# Side-chain changes in a nanobody against a Brachymonas DUF302 protein

An arginine lay at the heart of a helical site on the target, a DUF302 domain-containing protein from Brachymonas. Around it were lysines, a tyrosine, an aspartate and several hydrophobic side chains. All structures and binding effects described here were predicted by computation, and none was measured experimentally.

Target sequence: MPLPSYALTVELQRPLSAALADVRQALEAEGLQILHVVELQEGLMPQAPAQQLLALWAPPLADAMQAEPQLGALLPLGAYVVAVAPNHTHVALQDPMLLAAQTRNREVHKACKTLYVSLRRVVDRLMLGPPITF

Starting nanobody (VHH) sequence: QVQLQESGGGLVQPGGSLRLSCAASGSILSSYRVGWYRQDPGKGRELVALISSEGNTRYAGSVKGRFTISRDNAKNTVYLEMSSLKPEDTAVYYCNALRISSSLDLEDFWGQGTQVTVSS

Backbone model:
């Protein structure tokens, strides 16, 4: 049983810049977009590690917002990518099922379930890494 | 409701082989994405092999060429054949079945795990 969490997480044995490239590629392969990248400057987080905050979007979220406009206050979905060590990057993707827990709206639940499966596939891609070819 | 039962773990010597089974009841595994994961004490869970609902397979680099995932639809079972086992393959192995059903229910099922120990 995976641990309960507000985030789906993965550890990548590579530096932040390479990890970000891998994350972007995996997200795009599963139909998600990075709408915006926020870099936390030193003044906002003293002694901050190398990191980026990502705003994520996917088509099911449009259906959810149309069905429940106030859901927009909880969007876009967040992701956090941070260097833990020079060749170790932590990735956290917001779990959309926590959004589903905030409402009884069936269209929101449907969208969140679809998105959850997409994000699980993103995590699978990141965990398996590139194939070894000769 | 799908129930997953792993079996086939055990103690083997380096270079040995094991075949893990993930048998399902309650629904047909052929429509699920099924993954084999392993977990060392104190570490995160690692996906080692994946078979998609379409039958495509993928492997972690650390096991490619040594492990094979397969599906037997008649027995409603997914296998992980492990050969050339190394001490670093020692872990609890879990199977996971994931799908959105035709009624749009999220189905995310895990087995109880089976221990694999590779030591001389």
């Amino acid at each position: 049983m995976p641990l309960p969490s507000y985030a789906l997480t993965v550890e990548l044995q590579r530096p932040l810049s390479a990890a970000l490239a891998d994350v972007r590629q995996a997200l795009e392969a599963e139909g998600l977009q990075i709408l915006h990248v926020v870099e936390l400057q030193e003044g906002l987080m003293p002694q901050a590690p190398a990191q980026q905050l990502l705003a994520l979007w996917a088509p099911p979220l449009a259906d959810a917002m149309q069905a429940e406009p106030q859901l927009g206050a909880l969007l876009p979905l967040g992701a956090y990518v941070v260097a833990v060590a020079p060749n170790h990057t932590h990735v956290a993707l917001q779990d959309p099922m926590l959004l589903a827990a905030q409402t009884r709206n069936r269209e929101v639940h449907k969208a969140c379930k679809t998105l959850y499966v997409s994000l699980r596939r993103v995590v699978d891609r990141l965990m398996l890494g590139p194939p070894i070819t000769f | 409701q799908v129930q997953l039962q792993e079996s086939g773990g055990g103690l083997v010597q380096p270079g040995g082989s094991l075949r893990l089974s993930c048998a399902a009841s309650g629904s047909i595994l052929s429509s699920y994405r099924v993954g084999w994961y392993r977990q060392d004490p104190g570490k995160g869970r690692e996906l080692v092999a994946l078979i998609s609902s379409e039958g495509n397979t993928r492997y972690a680099g650390s096991v490619k060429g040594r492990f094979t995932i397969s599906r037997d639809n008649a027995k409603n079972t997914v296998y992980l054949e492990m050969s050339s086992l190394k001490p670093e393959d020692t872990a609890v192995y879990y199977c996971n079945a994931l799908r959105i059903s035709s009624s749009l229910d999220l189905e995310d099922f895990w087995g109880q795990g089976t221990q694999v120990t590779v030591s001389s």

Residues were numbered sequentially along each chain, without an antibody scheme. The target's central arginine, Arg120, met Asn96, Leu98 and Asp108 of the binder's CDR3 loop. Each step changed the best design so far, called the incumbent, and was compared with it.

## Step 1: Leu98Val + Ile100Arg

In the binder's CDR3, Leu98 rested against target Arg120, and Ile100 against target Lys113 and Val117. The predicted outcome of Leu98Val + Ile100Arg was a loss of binding. The variant could not be placed reliably on the target, and the starting design stayed. A shorter side chain at 98 or a positive charge beside the target lysine could each have been responsible.

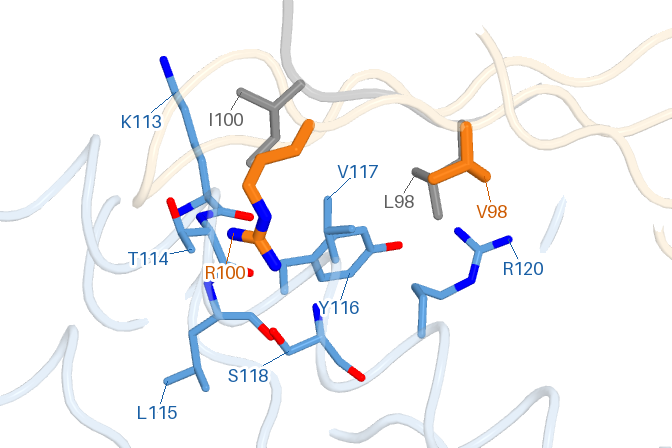
Leu98Val + Ile100Arg is overlaid on the incumbent's pose near target Lys113, Val117 and Arg120, with old side chains gray, new ones orange and target residues blue. Only one of the repeated predictions is pictured each time, with dashes for its possible hydrogen bonds; a bond that most other predictions lack is treated as absent in the text.

## Step 2: Arg58Asp + Leu106Asn

Binder Arg58, in CDR2, touched target Leu128, while Leu106, in CDR3, sat among target Met97, Lys113 and Tyr116. Arg58Asp + Leu106Asn was predicted to be detrimental to binding and was dropped. No dependable complex emerged. A polar amide probably suited the largely nonpolar surroundings of position 106 poorly, although the charge reversal at 58 may also have mattered.

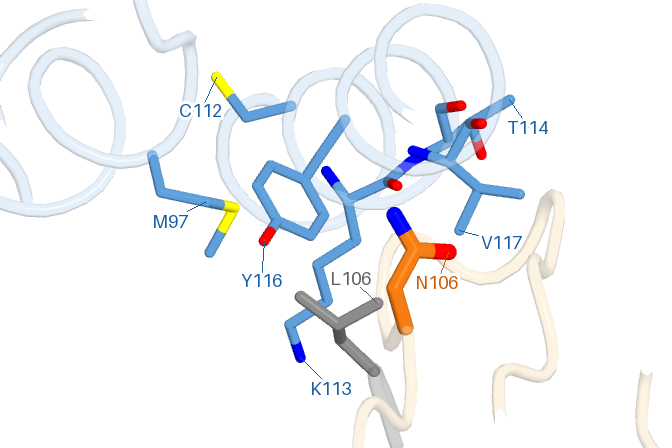
Leu106Asn is superimposed on the incumbent's pose beside target Met97, Lys113 and Tyr116.

## Step 3: Leu98His

Histidine replaced the binder leucine that lay against target Arg120. The Leu98His mutation severely compromised predicted affinity and was discarded. The binding geometry was left uncertain. An arginine offers a hydrocarbon stem for a leucine to lean on, and a flat, polar imidazole was presumably a poor substitute there.

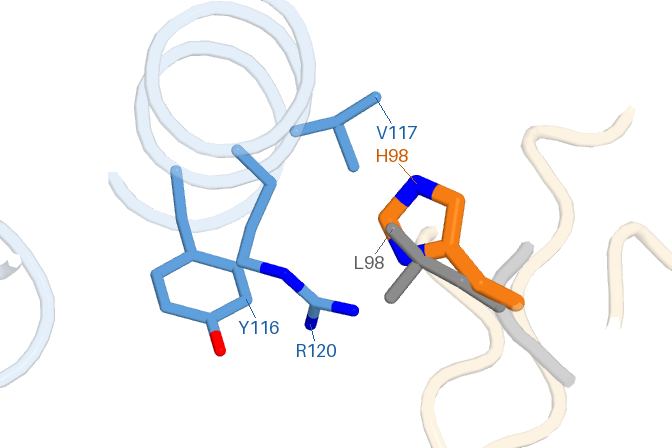
Leu98His is shown with target Tyr116, Val117 and Arg120.

## Step 4: Leu98Val

Binder Leu98, the partner of target Arg120, was shortened to valine, this time alone. Introduced into the binder, Leu98Val gave a lower computed affinity, and leucine stayed. The model settled on no clear arrangement. Hydrophobicity alone seemed insufficient, perhaps because valine lacked the necessary reach. This change could also have accounted for the loss in step 1.

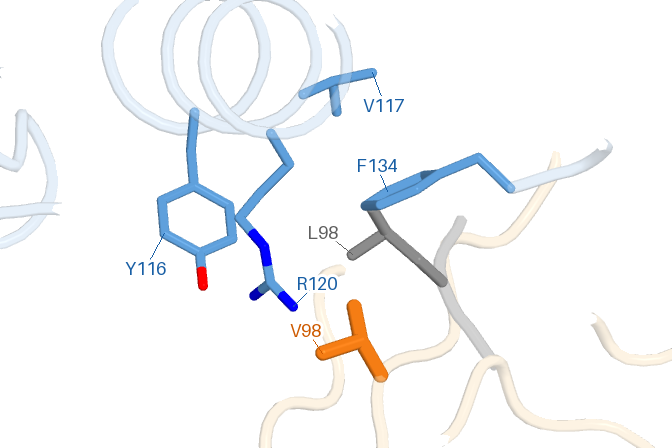
Leu98Val appears beside target Tyr116, Val117, Arg120 and Phe134.

## Step 5: Arg33Gly + Ile100Met

Binder Arg33, in CDR1, formed a salt bridge with target Asp124 while lying near the like charge of target Arg120. Binder Ile100 touched target Lys113 and Val117. The modelled outcome of Arg33Gly + Ile100Met was a large loss of binding, and neither change was kept. No trustworthy placement was found. Removing the salt bridge may have cost more than relieving the repulsion gained, but the effect of the flexible methionine could not be separated out.

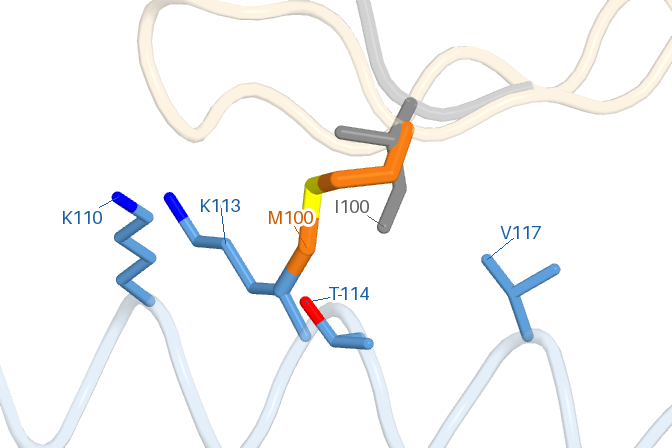
Ile100Met is drawn with target Lys110, Lys113, Thr114 and Val117.

## Step 6: Asp108Glu

Binder Asp108, in CDR3, made a hydrogen bond to target Tyr116 and a salt bridge with target Arg120. Relative to the incumbent, Asp108Glu was expected to be detrimental to binding and was set aside. Its contacts could not be assigned with confidence. Glutamate keeps the charge but adds a methylene, so the exact placement of the carboxylate appeared to matter.

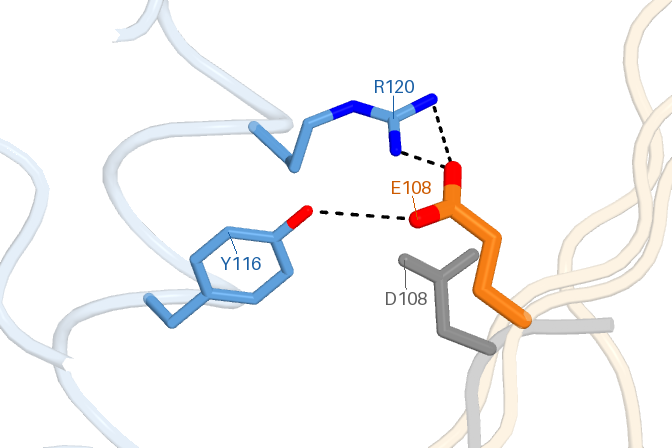
Asp108Glu is shown with target Tyr116 and Arg120.

## Step 7: Asp108Lys

Lysine replaced the binder aspartate that linked target Tyr116 and Arg120. The Asp108Lys mutation sharply reduced predicted affinity and was rejected. The complex was poorly defined. A positive charge facing the target arginine would turn attraction into repulsion, which plausibly explained a heavier loss than with glutamate.

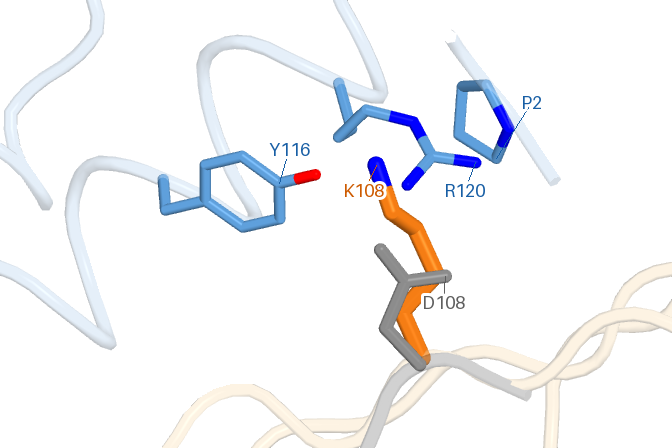
Asp108Lys is laid onto the incumbent's pose near target Pro2, Tyr116 and Arg120.

## Step 8: Leu98Phe + Asp108Tyr

Binder Leu98 and Asp108 both engaged target Arg120, with the aspartate also bonding to target Tyr116. Introduced together, Leu98Phe + Asp108Tyr gave a much weaker modelled affinity, and the incumbent stood. No reliable binding mode was obtained. Aromatic rings can stack against arginine, but here their bulk and the missing negative charge probably outweighed any such benefit.

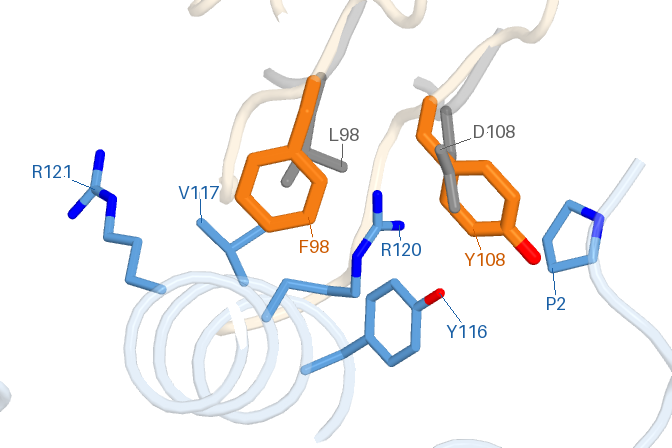
Leu98Phe + Asp108Tyr is overlaid on the incumbent's pose near target Tyr116, Val117 and Arg120.

## Step 9: Leu98Ile + Asp108Leu

The same binder positions around target Arg120 received aliphatic replacements. The computed outcome of Leu98Ile + Asp108Leu was a large loss of binding, so the pair was dropped. The binder's orientation remained unresolved. Leucine resembles aspartate in outline but cannot make its polar bonds, and isoleucine branches closer to the backbone than leucine. Either difference could have contributed.

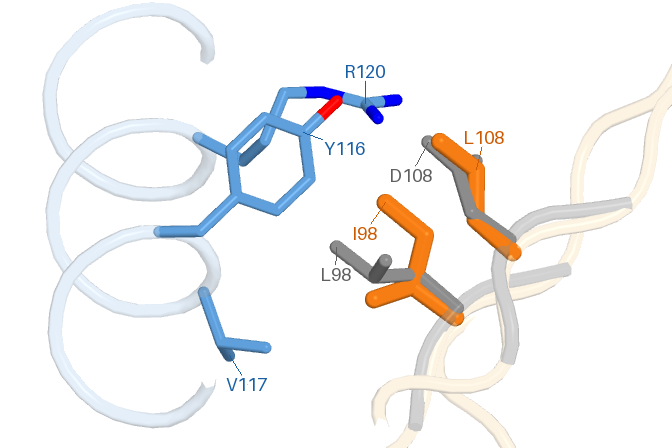
Leu98Ile + Asp108Leu is superimposed on the incumbent's pose with target Tyr116, Val117 and Arg120.

## Step 10: Ser103Asp

Binder Ser103, in CDR3, had no persistent contact with the target. Ser103Asp was predicted to be beneficial for binding, and the variant became the incumbent. The aspartate found no regular partner either, so direct contacts did not explain the gain. Longer-range attraction was one possibility, since this stretch of the loop ran past target Lys110 and Lys113.

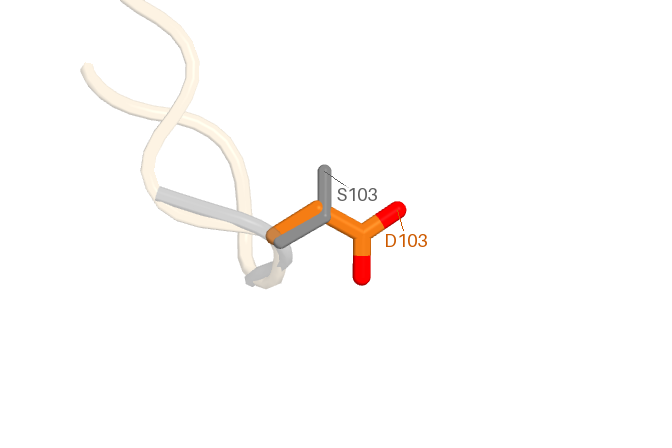
Ser103Asp is shown with no target residue near enough to be drawn.

## Step 11: Ile100Leu + Ser101Asp

In the new incumbent, binder Ile100 lay against target Lys113, Thr114 and Val117, while its CDR3 neighbor Ser101 made no lasting target contact. The Ile100Leu + Ser101Asp mutations boosted predicted affinity, and both were carried forward with Asp103.

Leu100 touched the same target residues, Asp101 stayed unengaged, and binder Asp105 lost a salt bridge with target Lys113. The contacts therefore offered no clear explanation. A better fit for leucine or extra negative charge near a basic surface might have helped, but this step could not distinguish them.

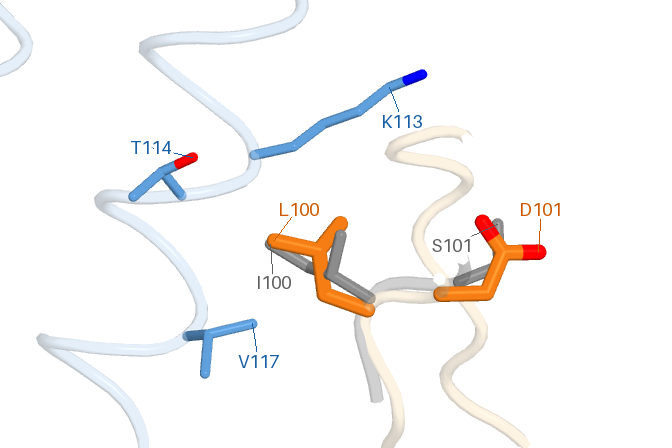
Ile100Leu + Ser101Asp appears with target Lys113, Thr114 and Val117.

## Step 12: Leu98Glu

Binder Leu98, still resting on target Arg120, was exchanged for an acid. Introduced into the binder, Leu98Glu gave a greatly diminished computed affinity and was discarded. No convincing complex was modelled. Although glutamate could in principle pair with the arginine, binder Asp108 already did so, and the change probably sacrificed a close nonpolar fit for a charge that was costly to bury.

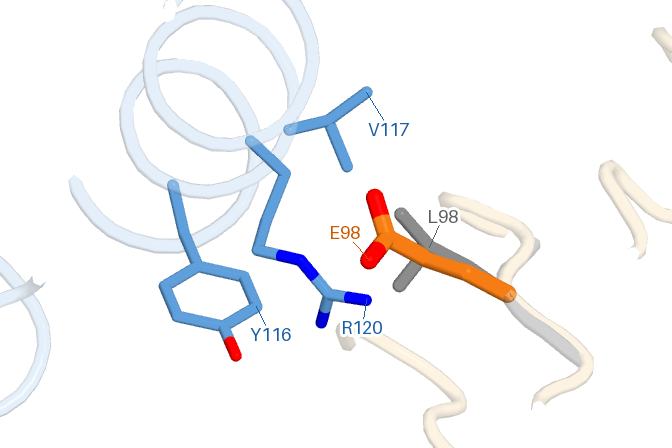
Leu98Glu is laid onto the incumbent's pose beside target Tyr116, Val117 and Arg120.

## Step 13: Leu98Phe + Glu107Phe

Binder Leu98 touched target Arg120, whereas Glu107, also in CDR3, had no consistent target partner. The predicted outcome of Leu98Phe + Glu107Phe was a large loss of binding, and the incumbent was retained.

Phe98 spread across target Tyr116, Val117 and Arg120, while Phe107 made no stable contact. Elsewhere, binder Leu50, Leu100 and Leu106 lost their respective contacts with target Asp124, Thr114 and Lys113. The ring at 98 may have acted as a wedge, gaining local contact at the expense of the wider interface, although it was not tested alone.

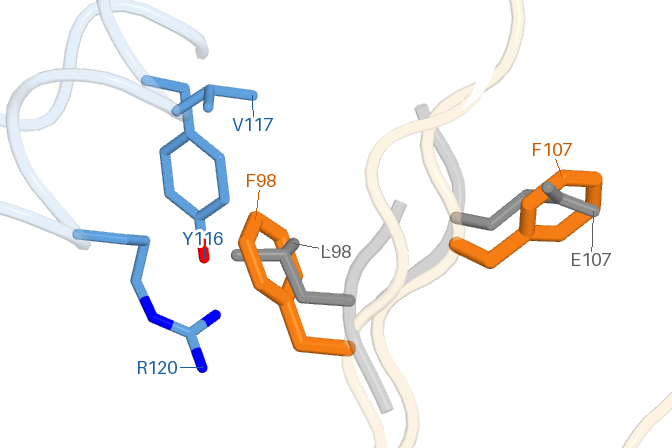
Leu98Phe + Glu107Phe is drawn with target Tyr116, Val117 and Arg120.

## Step 14: Leu100Ile

Binder Leu100, which touched target Lys113, Thr114 and Val117, was returned to isoleucine with Asp101 left in place. Leu100Ile was expected to be strongly detrimental to binding, and leucine was kept.

Isoleucine still met target Lys113 and Val117 but no longer Thr114. This isolated a preference for leucine in this background, probably reflecting how its branching fitted the helix surface or shaped the loop. The missing contact was at best a partial explanation, because isoleucine had made it in the previous incumbent.

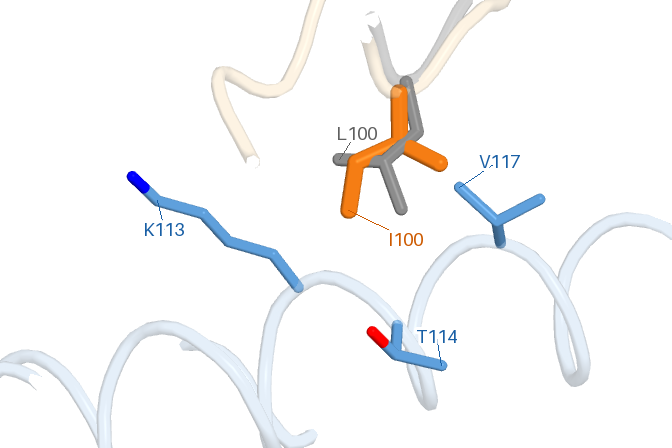
Leu100Ile is shown against target Lys113, Thr114 and Val117.

## Step 15: Ile28Thr + Leu100Ile

Binder Ile28, in CDR1, had no sustained target contact and was changed along with Leu100, the partner of target Lys113, Thr114 and Val117. The Ile28Thr + Leu100Ile mutations severely compromised modelled affinity and were dropped. Thr28 gained no partner, and Ile100 again missed target Thr114. Given step 14, the isoleucine was probably enough to account for the loss.

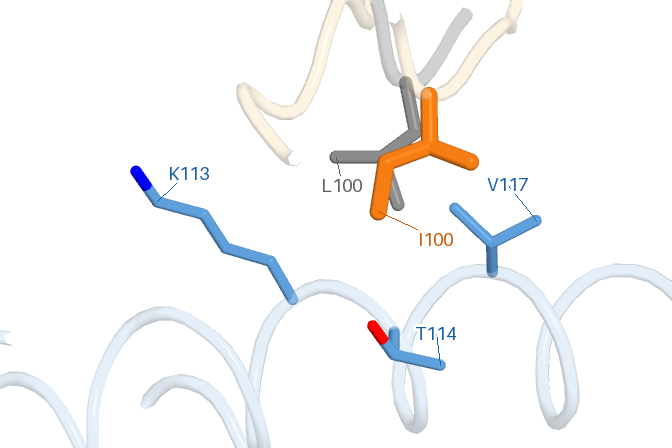
The Leu100Ile change of this pair appears with target Lys113, Thr114 and Val117.

## Step 16: Ser102Tyr + Asp108Glu

Binder Ser102, in CDR3, did not regularly touch the target, while Asp108 bonded to target Tyr116 and Arg120. Introduced together, Ser102Tyr + Asp108Glu gave a far lower predicted affinity, and neither was adopted.

Tyr102 found no lasting contact. Glu108 kept both the hydrogen bond and the salt bridge and also leaned on target Tyr116, so the contacts did not explain the loss. Strain from accommodating the longer acid would agree with step 6, though the new tyrosine could also have disturbed the loop.

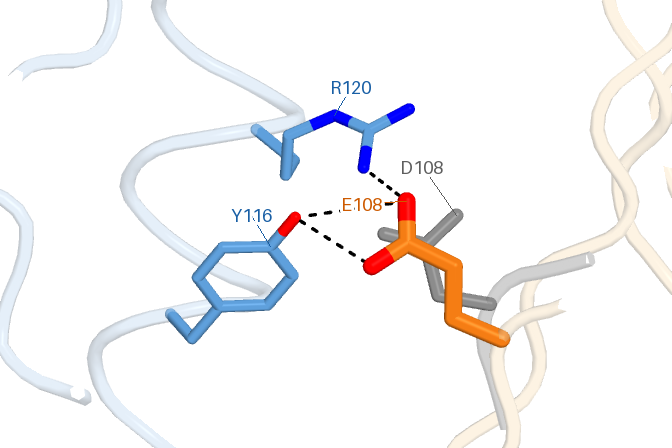
Asp108Glu is drawn beside target Tyr116 and Arg120.

## Step 17: Arg33Tyr + Asp108Tyr

Binder Arg33 paired with target Asp124, and binder Asp108 with target Arg120 and Tyr116. The computed outcome of Arg33Tyr + Asp108Tyr was a large loss of binding, leaving the incumbent unchanged. The variant could not be positioned with any certainty. Neutral, bulky tyrosines could sustain neither salt bridge, a likely cause, although the share of each change was unknown.

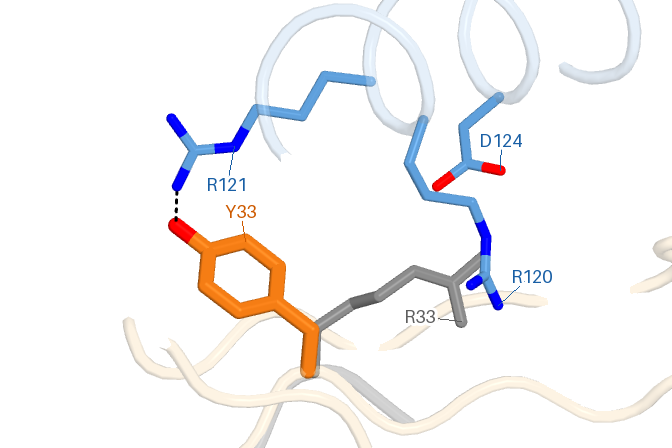
Arg33Tyr is shown with target Arg120, Arg121 and Asp124.

## Step 18: Leu104Phe + Glu107Phe

Binder Leu104, in CDR3, lay against target Lys110 and made a backbone hydrogen bond to target Lys113. Binder Glu107 had no persistent target contact. Leu104Phe + Glu107Phe was predicted to be beneficial for binding, and both changes were kept.

Phe104 preserved the leucine's interactions and Phe107 acquired no regular partner, so no new contact explained the gain. A ring at 104 might have covered the stem of target Lys110 better, but neither change was isolated. The presence of Phe107 in an improved design also suggested that Phe98 had been the main liability in step 13.

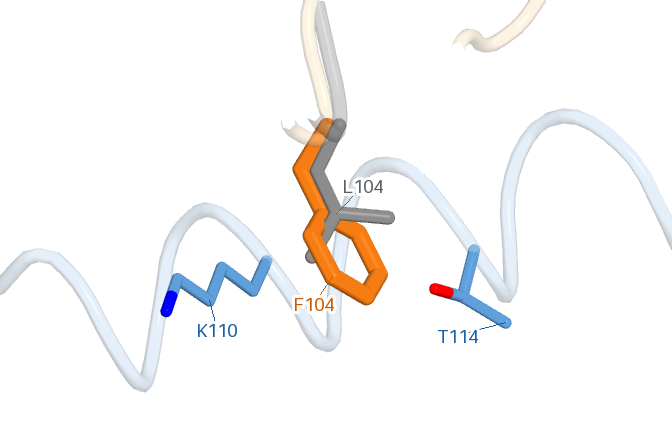
Leu104Phe appears with target Lys110 and Thr114.

## The final design and the target's preferences

The best design overall carried Ile100Leu + Ser101Asp + Ser103Asp + Leu104Phe + Glu107Phe, all in CDR3. It was predicted to bind far better than the starting nanobody, and its interface was modelled with confidence.

Final sequence: QVQLQESGGGLVQPGGSLRLSCAASGSILSSYRVGWYRQDPGKGRELVALISSEGNTRYAGSVKGRFTISRDNAKNTVYLEMSSLKPEDTAVYYCNALRLDSDFDLFDFWGQGTQVTVSS

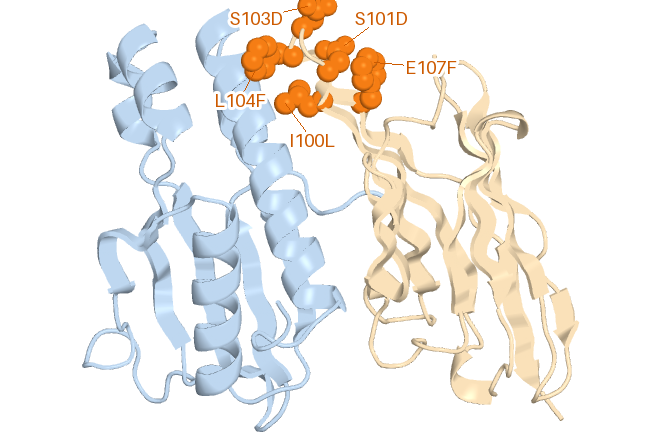
The whole final complex is shown with the target pale blue, the binder pale orange and the side chains that differ from the start as orange spheres.

The predictions favored a closely fitted setting for target Arg120: leucine at binder position 98 to lie against it, and aspartate at 108 to pair with it and bond to target Tyr116. Binder Asn96, never varied, added a hydrogen bond to the arginine. Toward the target lysines, the favored binder presented hydrophobic side chains, with leucine rather than isoleucine at 100, phenylalanine at 104 and leucine at 106, the last two tested only in paired changes. At the other end, binder Arg33 paired with target Asp124, while the unvaried binder Leu47 and Leu50 covered the patch around target Leu128.

Outside the direct contacts, the predictions favored aspartate at binder position 103, whereas Asp101 and Phe107 were supported only in combination. They disfavored shorter, polar or charged replacements at 98, and probably bulkier ones, along with a longer acid or a positive charge at 108. Every pair that removed binder Arg33, Leu106 or Asp108 also lowered predicted binding. At binder positions 98, 100 and 108, even a conservative substitution was enough to weaken the modelled interaction.